User: What surface of the target does this nanobody cover? The target is a pyridoxamine 5'-phosphate oxidase N-terminal domain-containing protein from the Terrabacteria group.

Target sequence: MSQNAETLKGRFGKARVARLATTSASGIPHLVPVVFALQDDVVVIAVDQKPKSTTDLKRIRNIRANSRVSLLADEYDDADWSRLWWVRADGSARVVTEGAQREEALAWLCAKYNQYRKARPDGPVIWIDITAVSGWSYTS

Starting nanobody: QLQLVESGGGLVQAGGSLRLSCTASGSANLMGWFRQGPGKEREFVAYIFTDDGITYYADSVKGRFTISRDNAKNTLYLQMNSLKSEDTAVYYCAALTVEPTLRFVWGKGTRVTVSS

Structure prediction before any mutation:
Amino acid sequence: MSQNAETLKGRFGKARVARLATTSASGIPHLVPVVFALQDDVVVIAVDQKPKSTTDLKRIRNIRANSRVSLLADEYDDADWSRLWWVRADGSARVVTEGAQREEALAWLCAKYNQYRKARPDGPVIWIDITAVSGWSYTS
Amino acid sequence: QLQLVESGGGLVQAGGSLRLSCTASGSANLMGWFRQGPGKEREFVAYIFTDDGITYYADSVKGRFTISRDNAKNTLYLQMNSLKSEDTAVYYCAALTVEPTLRFVWGKGTRVTVSS
């Protein structure tokens, strides 16, 4: 990944919330806010197994049908447009239900989000291999 | 630059106990144990957060293994009781650092063999 891509990845990884885009087998888009952790070129998102929402099931179903996903993080400041930026990370997602990768991902998430230490996720992890990063900022 | 050195592995009879140690050369946000049995993928055993002491265990070891840490010595322990043949593995100490990026650092491992 280029040095510009590494800078964009750094900014993306510091974001607290991103928007995850998935699509159904028939091409219907689905977009939801997520919390996540970035390690190298991997993004992980926890899914709560207790009582599953329609949103949780749709994300998993979409990823199993179409592994291509995108994540967007951004910042908007009405008082100071010099602070505006966005970063999009594109990649291939899979659902990890058990094993060392799941526990590593949860460790990353618990290190970033105190709420996950209080209430550890008991469901699968969405594991995303990032293949491209693009972005923009007002001052660049 | 963080280095992890495991010790305490060996041969033990089923039903027996063993204590593993791991000394870290520096600070980590989380320390833990993973293991790899013959012909198997590496699996999670336990970890502990160094700031608040919260612990997590794999279901296969709950009630038998206890993870703990001596902050003054920068040393992680795994007390393994009621050992079973399926606990036979190379046990790896792991540490998670957040600076400059989130990453696991791994030790070289210590071998545990449980004989029946």

Expert: It covers a mostly helical surface, plus a short strand and nearby loops, where charged side chains mix with alanines and a tryptophan. All structures and outcomes here are computed predictions, with no experimental check. Numbering runs sequentially along each chain, without an antibody scheme.

User: What does F to M at position 104 of the binder do?

Expert: The phenylalanine rests against target W108. With methionine, predicted binding is greatly improved, and this variant becomes the working design. Binder M104 contacts target E104 and makes a backbone hydrogen bond to target Q39, replacing one from binder R103. A flexible side chain may let the backbone settle against the strand.

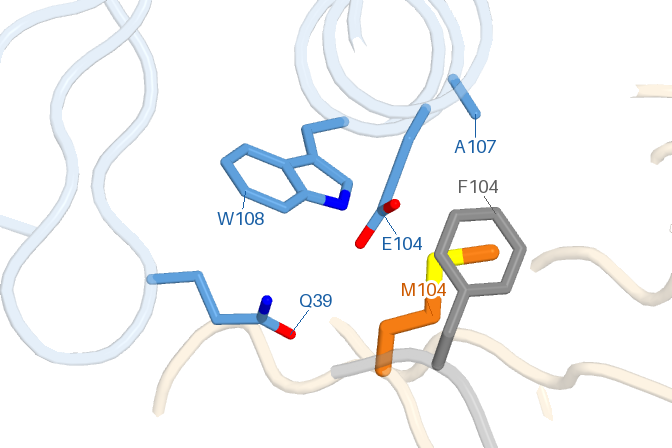
F to M at position 104, with the old side chain gray, the new one orange, and target Q39, E104 and W108 blue. The close-ups each come from a single predicted structure, whose polar contacts are dashed; the description keeps to bonds found in a majority of the models.

User: And D to Y at position 51?

Expert: The aspartate forms a salt bridge with target R117. Predicted binding is sharply reduced. The variant has no reliable placement on the target, plausibly because tyrosine cannot supply the charge that pairs with the arginine.

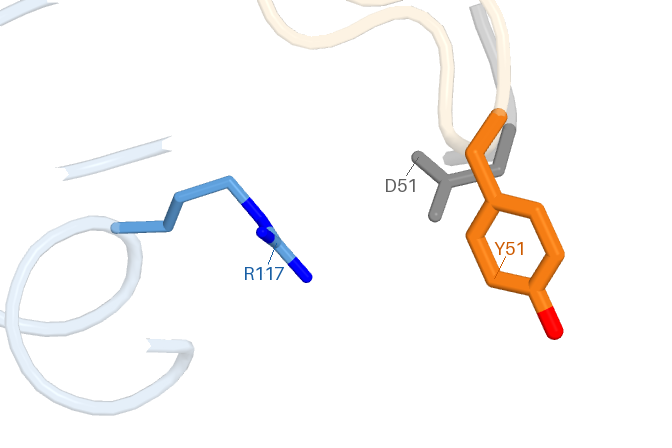
D to Y at position 51, beside target R117.

User: What about F to L at position 49 with R to H at position 103?

Expert: Binder F49 lies against target C110, A111 and R117, while binder R103 grazes target Q39 and D40. Predicted binding is essentially unchanged, so the working design stays. The leucine keeps only target R117, suggesting that the ring's other contacts add little.

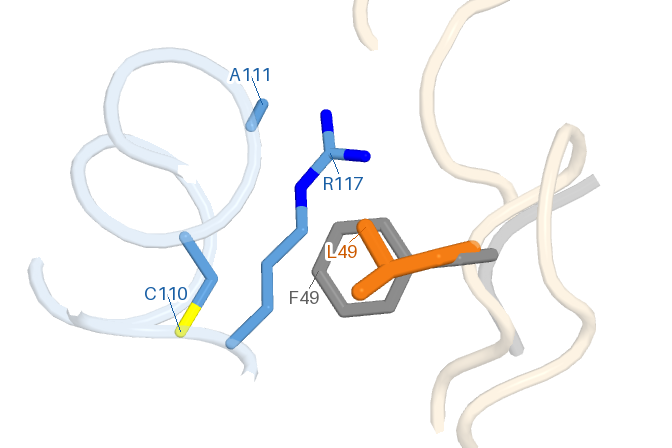
F to L at position 49, near target C110, A111 and R117.

User: Suppose L to T at position 30 accompanies F to S at position 49?

Expert: The leucine touches target A107, and the phenylalanine covers target C110, A111 and R117. This pair leaves predicted binding greatly reduced, with no dependable bound arrangement. Two small polar residues may cover the helix poorly, but neither edit can be blamed alone.

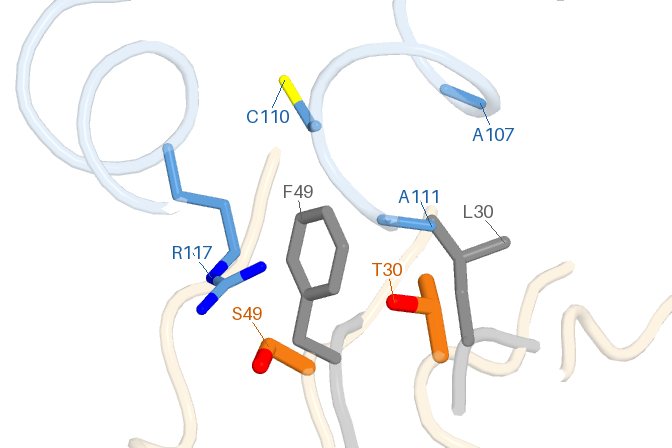
L to T at position 30 and F to S at position 49, with target A107, C110, A111 and R117.

User: How does R to D at position 103 fare?

Expert: The arginine only brushes target Q39 and D40. Predicted binding is strongly reduced, and the nanobody's placement becomes uncertain. Repulsion between the new aspartate and target D40 is a likely cause.

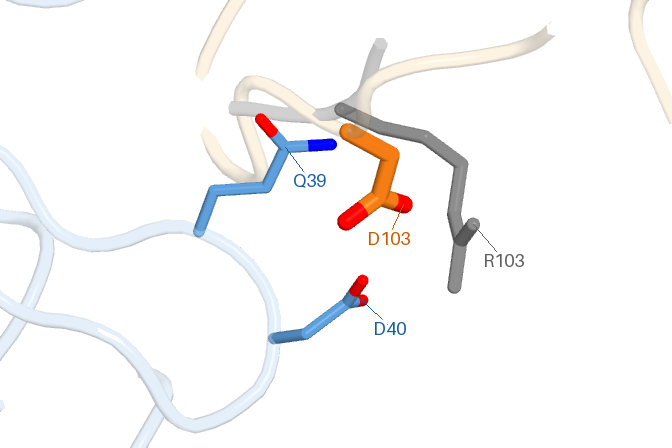
R to D at position 103, beside target Q39 and D40.

User: And F to E at position 49?

Expert: The ring meets target C110, A111 and R117. With glutamate, predicted binding is greatly reduced. No trustworthy complex emerges despite the nearby arginine, perhaps because the charge is costly to bury against the helix or crowds binder D51 and D52.

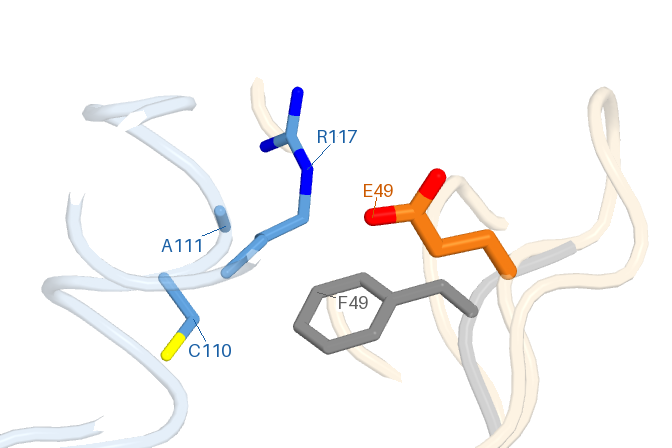
F to E at position 49, with target C110, A111 and R117.

User: What happens with R to T at position 103 and M to R at position 104?

Expert: Binder R103 skims target Q39 and D40, while binder M104 contacts target E104 and hydrogen-bonds through its backbone to target Q39. Predicted binding is heavily reduced. The new arginine forms salt bridges with target D40 and E104, but the backbone bond disappears and binder L102 leaves target Q39. The added charge pairs apparently cannot offset what the two edits cost.

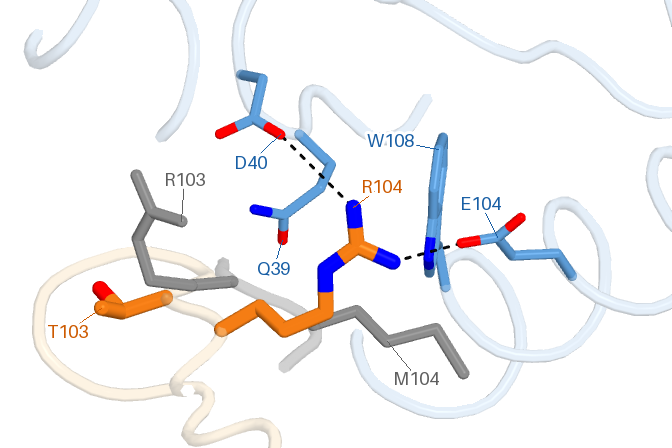
R to T at position 103 and M to R at position 104, with target Q39, D40 and E104.

User: What of Y to W at position 56 with P to D at position 100?

Expert: The tyrosine leans on target R120, and the proline lightly touches target K14. Together the edits leave predicted binding much reduced. Tryptophan keeps target R120 and adds C110, while binder L102 loses target Q39. These contacts hardly explain the drop, though removing proline might loosen the loop.

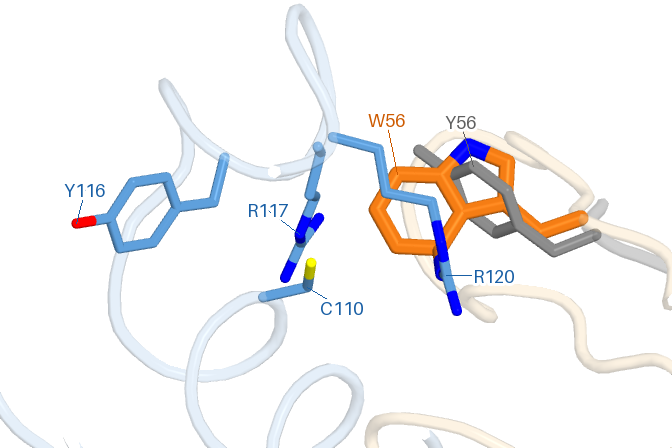
Y to W at position 56, near target C110 and R120.

User: And L to V at position 96 with T to R at position 101?

Expert: The leucine contacts target W108 and A111, and the threonine has no consistent partner. Predicted binding is improved, and both edits enter the working design. Valine keeps target A111, while binder M104 now reaches target W108. The arginine forms a salt bridge with target E6 and a hydrogen bond to its backbone. That extra anchor may help, although the two edits' effects cannot be separated.

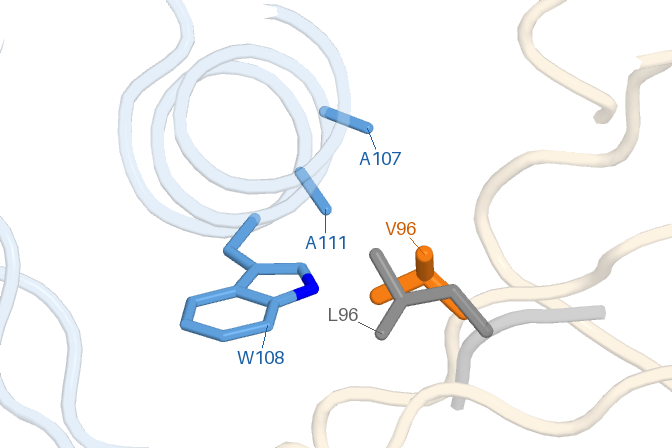
L to V at position 96, with target A107, W108 and A111.

User: How about V to Q at position 98 and L to K at position 102?

Expert: The valine sits on target A111, and the leucine on target Q39 and W108. Predicted binding is severely reduced, leaving no credible placement. Polar replacements probably suit this nonpolar patch badly, and target K112 may repel the lysine.

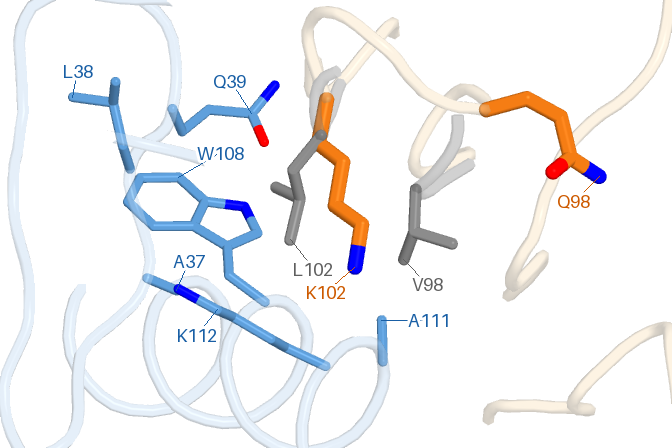
V to Q at position 98 and L to K at position 102, with target Q39, W108, A111 and K112.

User: What follows from L to F at position 30 with L to I at position 102?

Expert: Binder L30 touches target A107, and binder L102 touches target Q39 and W108. Here predicted binding is reduced. Phenylalanine retains target A107, but binder Y47 loses it, and isoleucine meets target A37, W108 and K112. Both replacements are hydrophobic, so shape may matter at one or both sites.

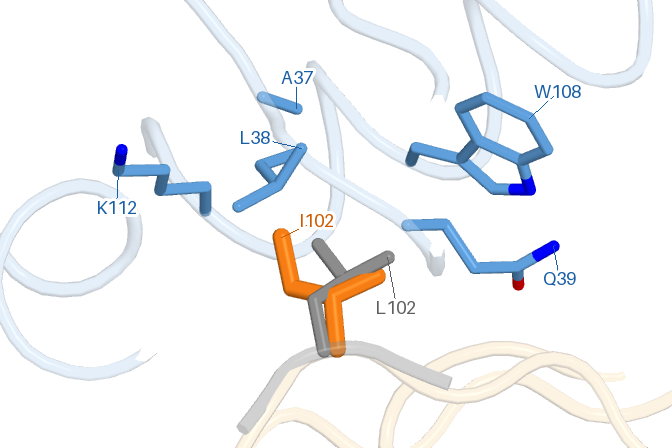
L to I at position 102, among target A37, Q39, W108 and K112.

User: And F to N at position 49?

Expert: The ring now contacts target C110 and R117. Predicted binding is about the same, and the edit is not carried forward. Asparagine keeps target R117, and binder N29 and L30 gain target A111 and C110 respectively. Lost salt bridges, from binder R42 to target E104 and binder D52 to target R117, may cancel those gains.

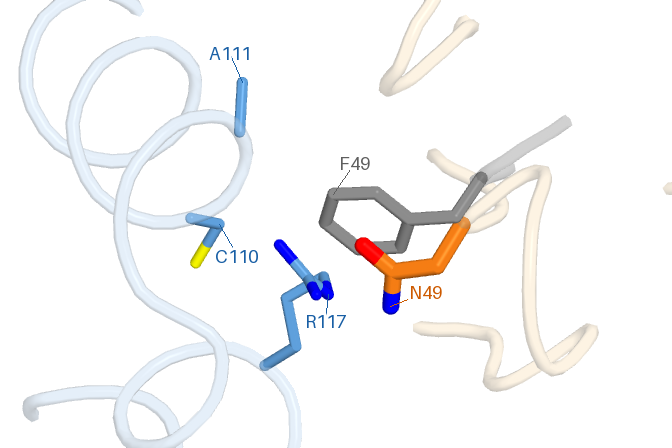
F to N at position 49, beside target C110, A111 and R117.

User: What about F to G at position 49?

Expert: This removes the same ring from target C110 and R117. Predicted binding is improved, and glycine joins the working design. It scarcely reaches target R117, but binder L30 gains target C110 and A111, and binder N29 also meets that alanine. The vacated space seems to let these neighbours approach the helix, outweighing losses elsewhere, including binder contacts with target E104.

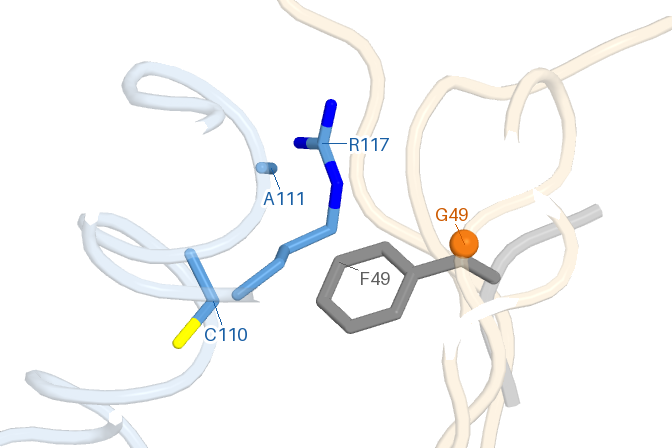
F to G at position 49, with target C110, A111 and R117.

User: How do Y to L at position 47 and V to R at position 96 fare?

Expert: The tyrosine lies against target C110 and R120, and the valine against target A107 and A111. Predicted binding is greatly reduced, without a reliable bound structure. Arginine is probably too large and charged for the space over the alanines, though losing the tyrosine may also matter.

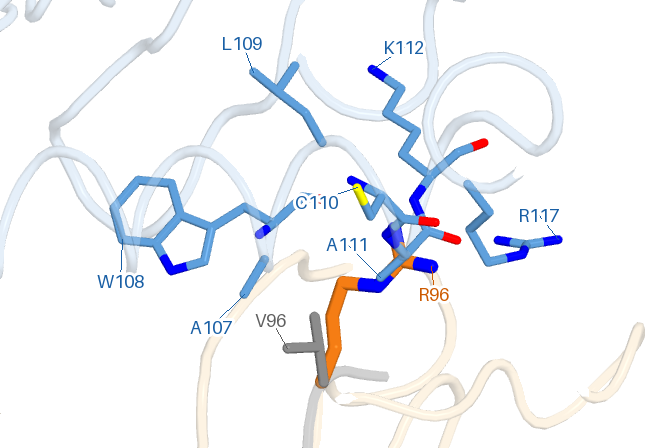
V to R at position 96, laid onto the working design's pose, near target A107, W108 and A111.

User: And G to I at position 49 with E to P at position 99?

Expert: The glycine grazes target R117, as the glutamate does target K14. For this variant, predicted binding is strongly reduced. Isoleucine contacts target R117, proline has no lasting partner, and binder L30 loses target C110, A111 and R117. Branched bulk may push that leucine away, or proline may distort its own loop.

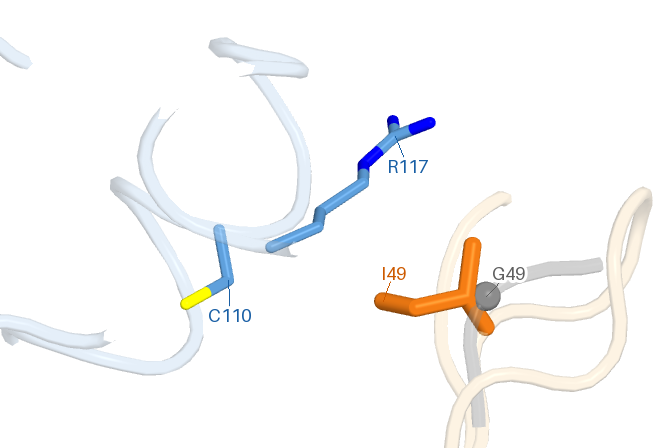
G to I at position 49, beside target C110 and R117.

User: What does I to D at position 54 with L to W at position 102 do?

Expert: The isoleucine rests along target R117 and K118, and the leucine against target W108. Predicted binding is sharply reduced, and no convincing placement remains. Aspartate may sacrifice packing along those long basic side chains, while tryptophan may be too bulky for its site.

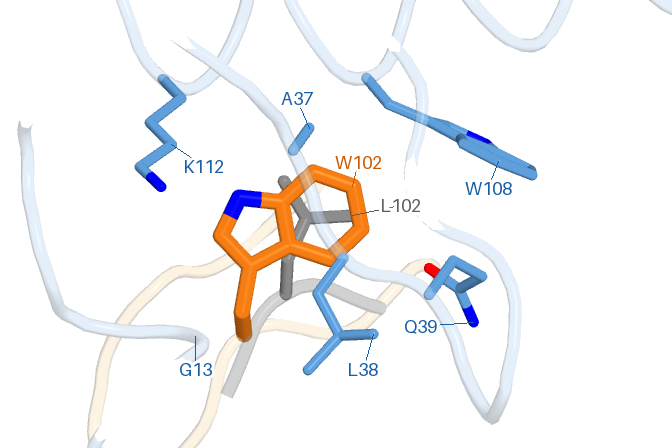
L to W at position 102, near target Q39, W108 and K112.

User: Which design comes out best overall?

Expert: It is the working design carrying F to G at position 49, L to V at position 96, T to R at position 101 and F to M at position 104. Its predicted binding is greatly improved over the start, and its interface is modelled with confidence.

Final sequence: QLQLVESGGGLVQAGGSLRLSCTASGSANLMGWFRQGPGKEREFVAYIGTDDGITYYADSVKGRFTISRDNAKNTLYLQMNSLKSEDTAVYYCAAVTVEPRLRMVWGKGTRVTVSS

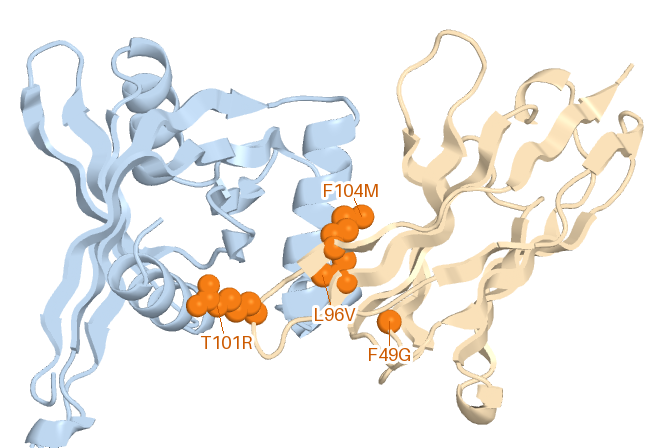
The final complex, with the target pale blue, the binder pale orange and side chains that differ from the start as orange spheres.

User: What does this target want from a binder?

Expert: The predictions favor moderately sized nonpolar side chains against target A107, W108, C110 and A111, supplied by binder L30, V96, V98, L102 and M104. That methionine also holds target Q39 through a backbone hydrogen bond. Glycine does best among the residues tried at binder position 49, apparently by making room for its neighbours, while binder Y47 and Y56 lie against target R120.

Around this core, they favor complementary charges: binder D51 and D52 near target R117, binder R103 near target D40, and binder R101 at target E6, though R101's benefit appears only together with V96.

They disfavor acids at binder positions 49 and 103, and tyrosine in place of D51. Less certainly, since the evidence comes from paired edits, they argue against polar, charged or bulkier replacements in the nonpolar core, even where those add salt bridges.